The target was a histone-family DNA-binding protein from Streptosporangiaceae. Its site centred on two helices and the loop between them, with outlying patches at the N-terminus, beside a strand and on a later helix. The binder was an antibody Fv, numbered here sequentially along each chain. All structures and binding effects below were computed, and none was measured.

Target sequence: MDPAPMALTIPMNKRELIEKAAAEAGLSRRQTAAALEAILGTIQTAVAAEDKVAIPGFGSFEIVHKPARTGRNPQTGEPLEIAETWTAKFKPSPGFMGLIRQRKKD

Starting antibody: VH: QVQLKESGPGLVAPSQSLSITCTVSGFPLAANSVHWVRQPPGKGLEWLGIIFSFGVTLYDSALMSRLSISKDNSKSQVFLKMNSLQSTDTAMYYCASLFIIGSEWFWYWGQGTLVTVSA VL: DVLMTQTPLSLPVSLGDQASISCRSSQILSEPDEPTWLEWYLQKPGQSPKLLIYKVSDRASGVPDRFSGSGSGTDFTLKISGVEAEDLGVYYCFQRKKYPNTFGGGTQLEIK

A model of the two together, with the target as the first chain:
Amino acid sequence: MDPAPMALTIPMNKRELIEKAAAEAGLSRRQTAAALEAILGTIQTAVAAEDKVAIPGFGSFEIVHKPARTGRNPQTGEPLEIAETWTAKFKPSPGFMGLIRQRKKD
Amino acid sequence: QVQLKESGPGLVAPSQSLSITCTVSGFPLAANSVHWVRQPPGKGLEWLGIIFSFGVTLYDSALMSRLSISKDNSKSQVFLKMNSLQSTDTAMYYCASLFIIGSEWFWYWGQGTLVTVSA
Amino acid sequence: DVLMTQTPLSLPVSLGDQASISCRSSQILSEPDEPTWLEWYLQKPGQSPKLLIYKVSDRASGVPDRFSGSGSGTDFTLKISGVEAEDLGVYYCFQRKKYPNTFGGGTQLEIK
């Protein structure tokens, strides 16, 4: 029986991600962990500064601003103030989405 | 099932270029790295290079000036190109990929394709 | 580049004997509390190489208990207890700590 490569047996935690990446690339776990920390921190800092981080073939990270607005309470129909919010989003690349669409070929 | 299969020209004249295609099936090529390895007849294994999922390549130091690895994820193909062939480039050429599932390791190798460089 | 030196180049044995193959690297491959990217492969005549051992001592799926790997630093050993006919072929060590990755020169296991 040929086992398929199974990133699909989820969830994979951070430690397991680092171990698998280090093994594939032939790197130490410590250096891989340090690199991951630096990458994640850089993405967070850039997005918080309203910069976009784009990684070709993978996707992009960017901040999303939802301005304040007036809506209605769905139960009472009365006016409701909806506060502005700030969030981050990840937009998968077409290549990333292609892998997701192929998941059923196993 | 994961399979890799090499396809090459068979016989090539010296000073010409070599092109070999590794076709991967049973798994999306975009999800894994591919190594190239060769073996001259009667001799040992020689690592040639790797292409990672996102296209970064690394090569053997002695061959890097004449060697190029590329891929087309939509066709599930990895390409090895080598220029300025010499008789010492005669070898069986393999592609291989490492899969790590849980704590277990699986190296899948193609069956290899023989390339002969003959005057 | 990391040079991998295997000894012996040829190892004739009788079935049932223990075989021992040495692999020495020109640079230290092990580090404290880190996995060591040192692998052993068997290539039978006319076949592609097959993984036997990874991370110095971990057996790949389906590899019999008679295969064991050990070592650290620059010195690594593959042992086969009770050699069987199916074990004949050429054994290679392989390091993946440094690029270019490099194989040892091979050790041919053959029956006397």

Initially, VH CDR-H3 lay against target K20 and A23, while VL CDR-L1 and CDR-L3 followed the target from A22 to R30. Each mutant was built from, and compared with, the working design, the best obtained up to that point.

VH F52Y/Y108F reduced predicted binding. VH F52 had rested against target A25, whereas tyrosine only grazed E24 and A25, perhaps because its hydroxyl fitted poorly there. VH F108 lost the tyrosine's faint contact with target D2, and VH I100 left target A23.

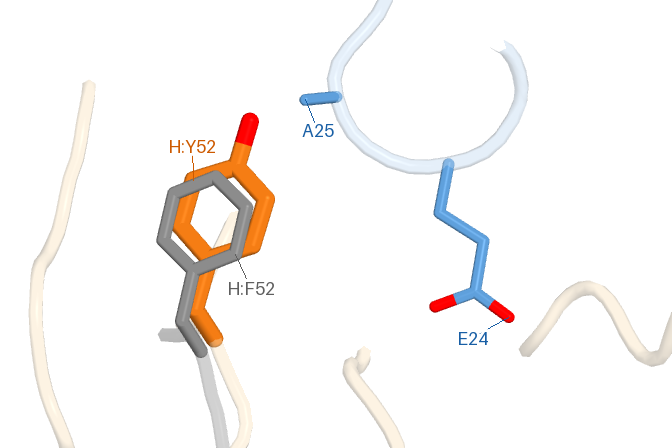
VH F52Y beside target E24 and A25, with the old side chain gray, the new one orange and target residues blue. Here and below, any dashes link polar atoms that lie close in one sampled model; the text follows the consensus of the predictions, so the two can differ.

With VH F54R/I100D, predicted binding was greatly reduced, and the antibody could not be placed reliably. VH F54 had covered target G57 and F58, and VH I100 had lain against target K20 and A23. Introducing charge at these nonpolar contacts was a plausible cause.

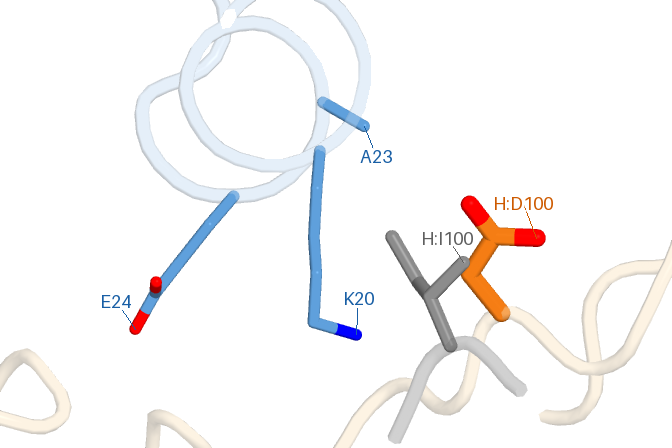
VH I100D with target K20, A23 and E24.

VH F27I/F52I with VL R96Y also sharply reduced predicted binding, leaving the pose uncertain. VH F27 had no regular target contact, but VH F52 had met target A25, and VL R96 had hydrogen-bonded to the backbone of target A23 and E24. Tyrosine probably could not reproduce arginine's bonding.

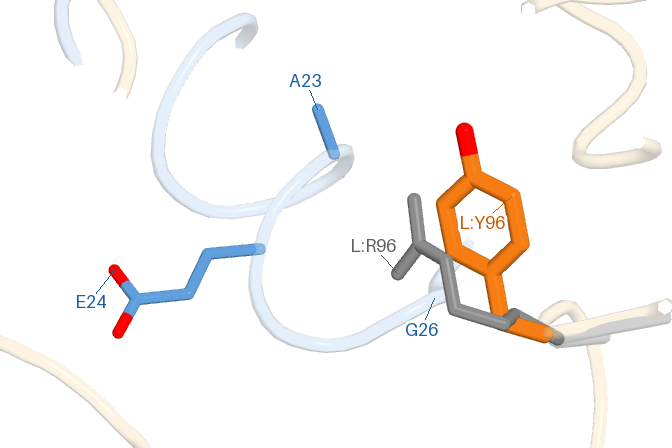
VL R96Y, laid onto the earlier design's pose, with target A23, E24 and G26.

For VH F106Y/Y108I with VL W37T, predicted binding was strongly reduced and no dependable complex emerged. The VH positions had made little contact, whereas VL W37 had covered target A22, A23 and G26 and hydrogen-bonded to the L27 backbone. Threonine was probably too short to span this surface.

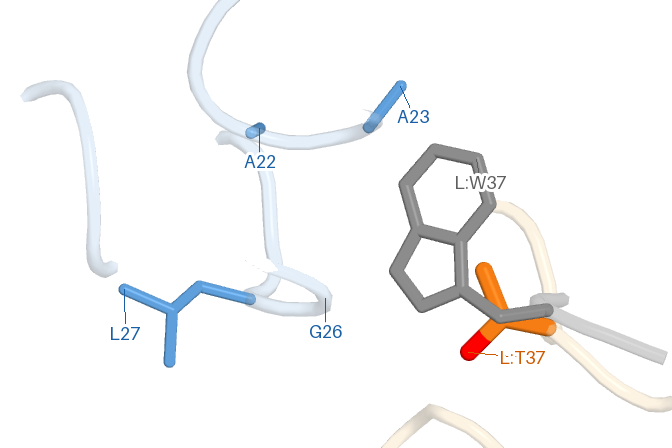
VL W37T with target A22, A23, G26 and L27.

VH F54I with VL Y99L greatly reduced predicted binding, again without a trustworthy pose. Both aromatic rings had served the interface, VH F54 against target G57 and F58, and VL Y99 through a hydrogen bond to the target A25 backbone. Their effects could not be separated here.

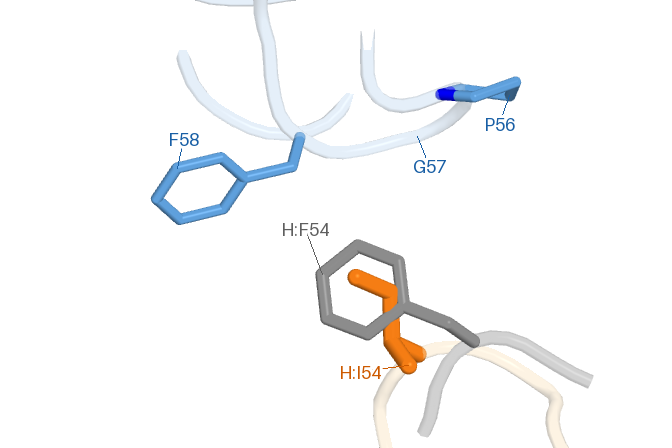
VH F54I with target P56, G57 and F58.

Predicted binding was much reduced by VH I100F/Y108G with VL R96L, and the placement was doubtful. Leucine could not supply the hydrogen bonds of VL R96 to target A23 and E24. Phenylalanine may also have crowded target K20 and A23, while glycine removed a side chain that had only brushed target D2.

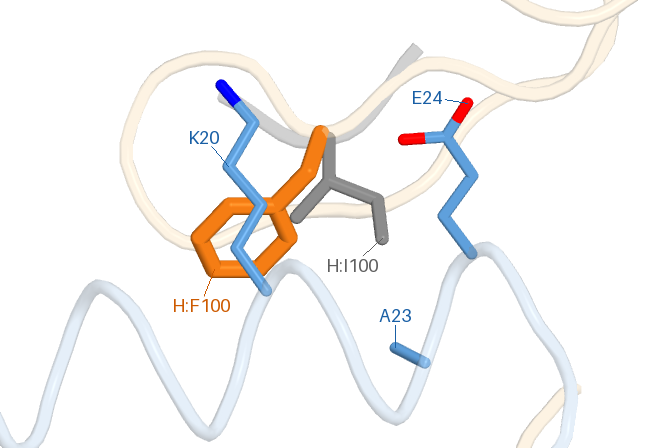
VH I100F, laid onto the earlier design's pose, with target K20, A23 and E24.

VH F54L with VL K97R improved predicted binding. Leucine preserved the contact with target G57 and F58, so an aromatic ring appeared unnecessary there. VL K97 had merely grazed target G26, but the longer arginine hydrogen-bonded to target Q31, a possible source of the gain. Both mutations entered the working design.

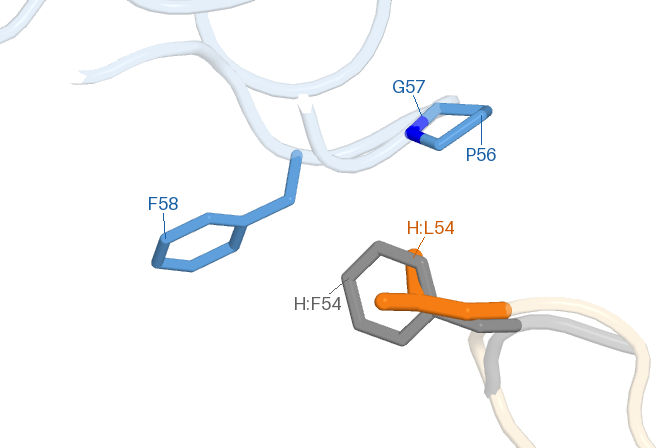
VH F54L with target P56, G57 and F58.

VH P28L/A31L with VL P35K markedly reduced predicted binding and left the complex poorly defined. The small VH residues had both touched target L99, where leucines may have been too bulky together. VL P35 had lain against target R29, which could repel a lysine.

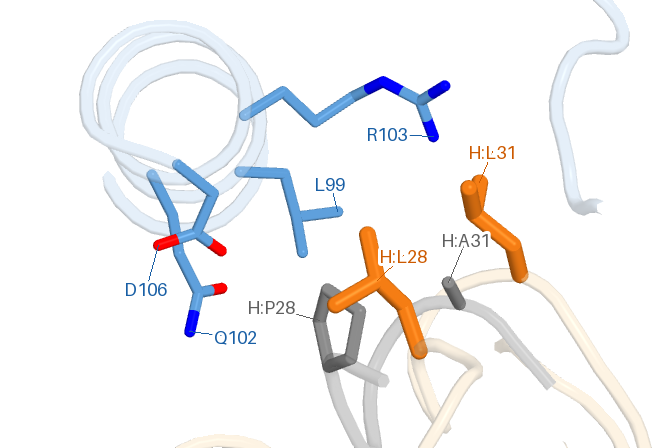
VH P28L/A31L with target L99, Q102, R103 and D106.

Under VH L98K with VL Y99L, predicted binding was heavily reduced, with no credible pose. Leucine lacked the hydroxyl that VL Y99 offered the target A25 backbone. VH L98 had scarcely reached target A23, but a charge at the base of CDR-H3 may have disturbed that loop.

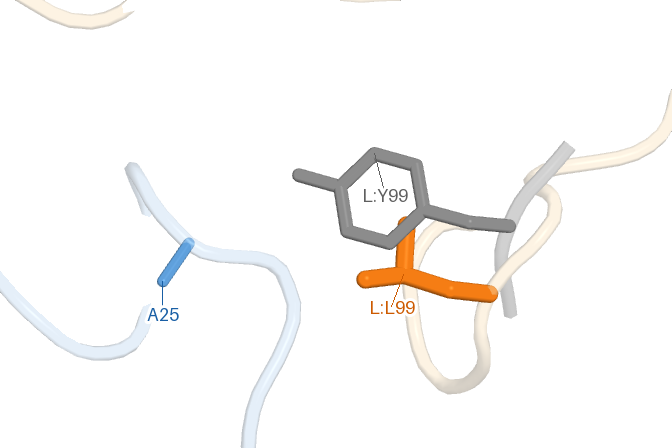
VL Y99L with target A25.

VH A31F/I101M with VL P35A reduced predicted binding. VH F31 still met target L99, but VH M101 lost isoleucine's contact with target P5, and VL A35 no longer reached target R29. The loss of these peripheral contacts may have accounted for the decline.

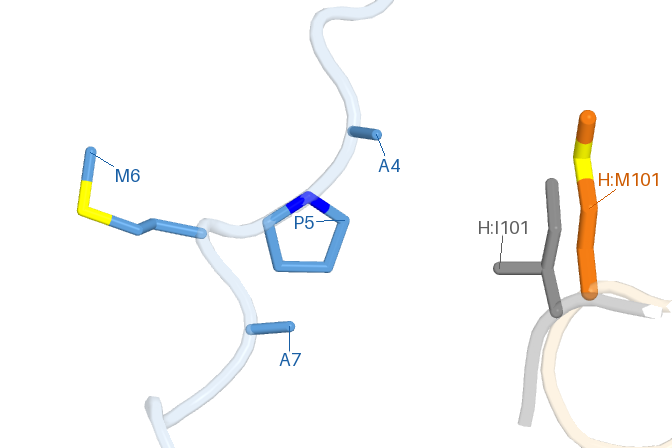
VH I101M with target A4, P5, M6 and A7.

VH P28S/F99I with VL W37Y left predicted binding essentially unchanged. VL Y37 hydrogen-bonded to the backbone of target A22, A23 and L27 and lay across A23, G26 and L27, suggesting that tyrosine could replace tryptophan. VH S28 only skimmed target L99 and Q102, and VH position 99 stayed clear of the target. The mutant was not retained.

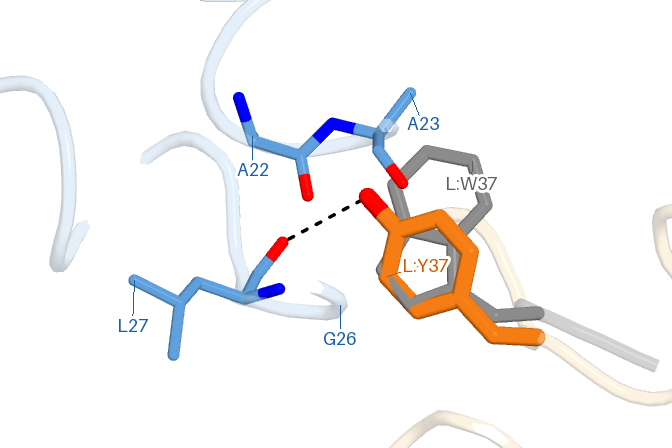
VL W37Y with target A22, A23, G26 and L27.

Predicted binding was severely reduced for VH L98P with VL R97L, whose pose was unreliable. Leucine could not make the hydrogen bond from VL R97 to target Q31, and proline may have distorted CDR-H3 near target A23.

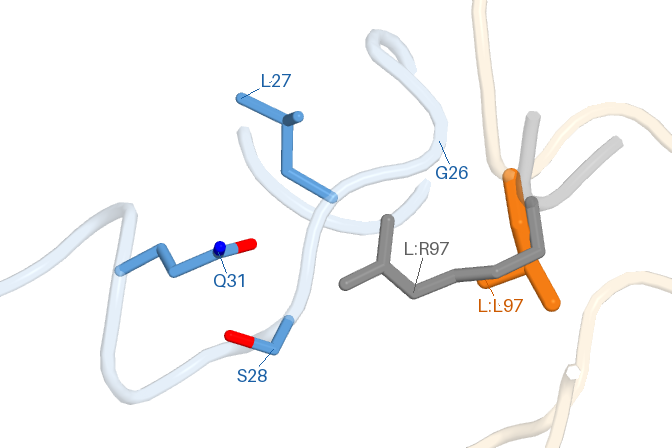
VL R97L with target G26, L27, S28 and Q31.

With VH F99L and VL Y99L, predicted binding was about the same, and the working design stood. VH position 99 remained out of contact. VL L99 lost the bond to the target A25 backbone, and VL R96 lost its bond to target E24. This tolerance suggested that VH F54I and L98K had contributed to the earlier losses involving VL Y99L.

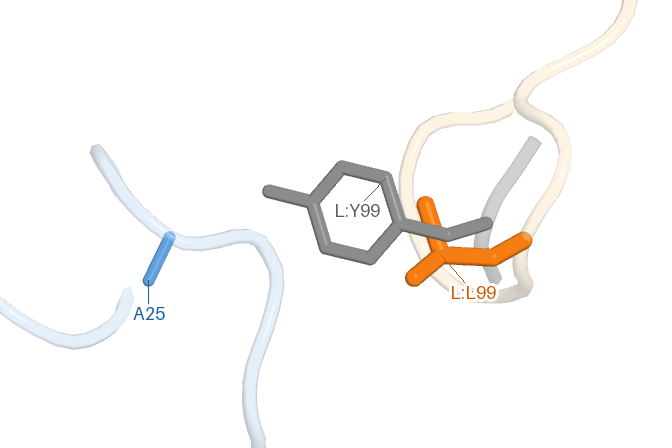
VL Y99L with target A25.

VH P28S with VL W37Y/N101H improved predicted binding and became the working design. VL Y37 again bonded to the backbone of target A22, A23 and L27, although VH S28 loosened the contact with target L99 and VL R97 lost its bond to target Q31. Neither asparagine nor histidine at VL 101 engaged the target, so the contacts did not explain the advantage over the similar mutant carrying VH F99I.

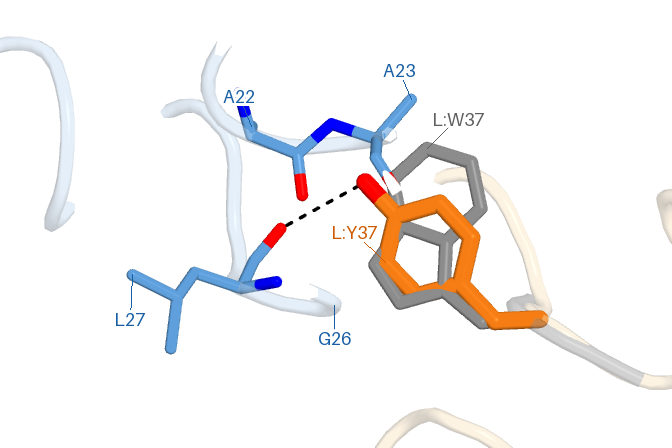
VL W37Y with target A22, A23, G26 and L27.

VH I100Q with VL P35I/R96K greatly reduced predicted binding. VH Q100 hydrogen-bonded to target K20 but gave up isoleucine's close fit against K20, A23 and E24. VL K96 bonded to the target A23 backbone but not to E24, and VL I35 hardly reached target R29. New contacts, including VH S33 with target E24, apparently did not compensate.

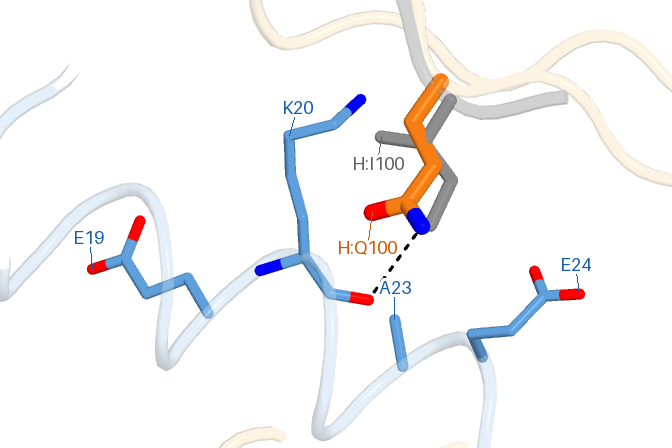
VH I100Q with target E19, K20, A23 and E24.

A large reduction in predicted binding followed VL R96G/Y99S. Their hydrogen bonds to the backbone of target A23, E24 and A25 disappeared, and VH I100 drew away from target A23 and E24. Since leucine had been tolerated at VL 99, losing the arginine was the likelier cause.

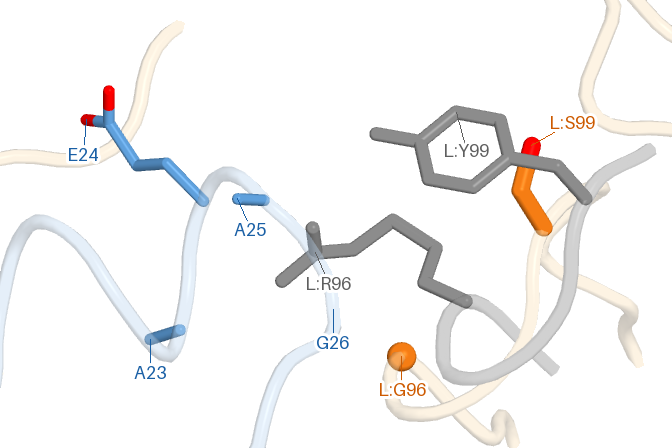
VL R96G/Y99S with target A23, E24, A25 and G26.

VL P32R/P35V left predicted binding practically unchanged and was not adopted. VL R32 kept the hydrogen bond to target R30, as expected of one made through the antibody's backbone. VL V35 lost contact with target R29 and VH I101 with target P3, while VL E34 gained a bond to target S28.

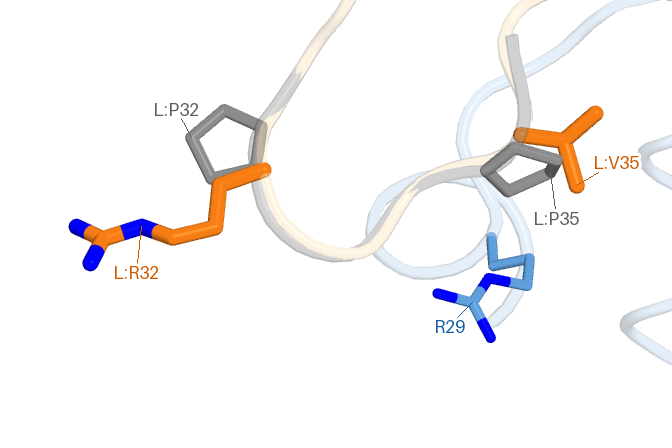
VL P32R/P35V with target R29.

VH S28I/F106D with VL Y37A strongly reduced predicted binding. Alanine abolished the tyrosine's contacts with target A22, A23, G26 and L27, and VH D106 lost phenylalanine's contact with target P3. VH I28 now met target L99 and Q102, but this evidently could not replace the two rings.

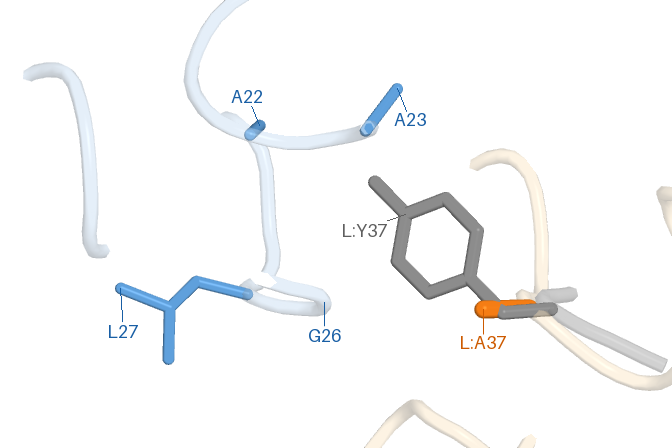
VL Y37A with target A22, A23, G26 and L27.

The best design overall carried VH P28S/F54L and VL W37Y/K97R/N101H. Its predicted binding was greatly improved over the start, and its interface was modelled with confidence.

Final antibody: VH: QVQLKESGPGLVAPSQSLSITCTVSGFSLAANSVHWVRQPPGKGLEWLGIIFSLGVTLYDSALMSRLSISKDNSKSQVFLKMNSLQSTDTAMYYCASLFIIGSEWFWYWGQGTLVTVSA VL: DVLMTQTPLSLPVSLGDQASISCRSSQILSEPDEPTYLEWYLQKPGQSPKLLIYKVSDRASGVPDRFSGSGSGTDFTLKISGVEAEDLGVYYCFQRRKYPHTFGGGTQLEIK

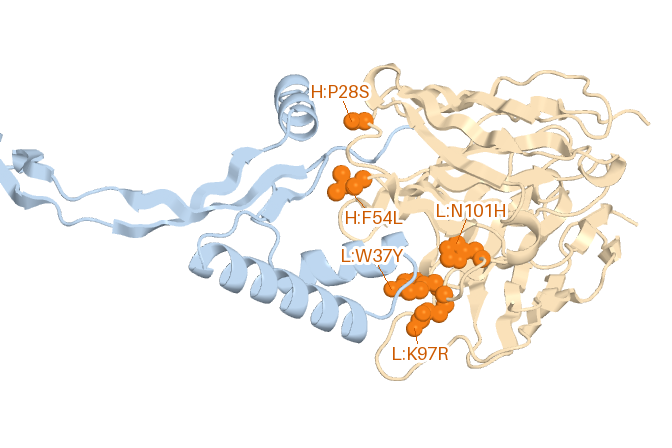
The final complex, with the target pale blue, the antibody pale orange and side chains differing from the start as orange spheres.

Although no mutation was tested alone, the predictions favored a binder that covered the target from A22 to L27 and hydrogen-bonded to its exposed backbone. This called for an aromatic hydrogen-bond donor at VL 37, with tyrosine in the best design, and arginine at VL 96, whose guanidinium suits the carbonyls at a helix end. Isoleucine at VH 100 fitted against target K20, A23 and E24. Acidic VL E34, never varied, formed salt bridges with target R29 and R30.

Around this core, the predictions favored nonpolar contacts: VH F52 at target A25, VH L54 at target G57, small VH residues at target L99, and VH I101 and F106 at target P3. Arginine was retained at VL 97, beside target L27, while VL 32, 35 and 99 tolerated some substitution. The changes to avoid, each seen only in combination, were small residues at VL 37, replacement of VL R96, polar or aromatic residues at VH 100, arginine or isoleucine at VH 54, and lysine or proline at VH 98.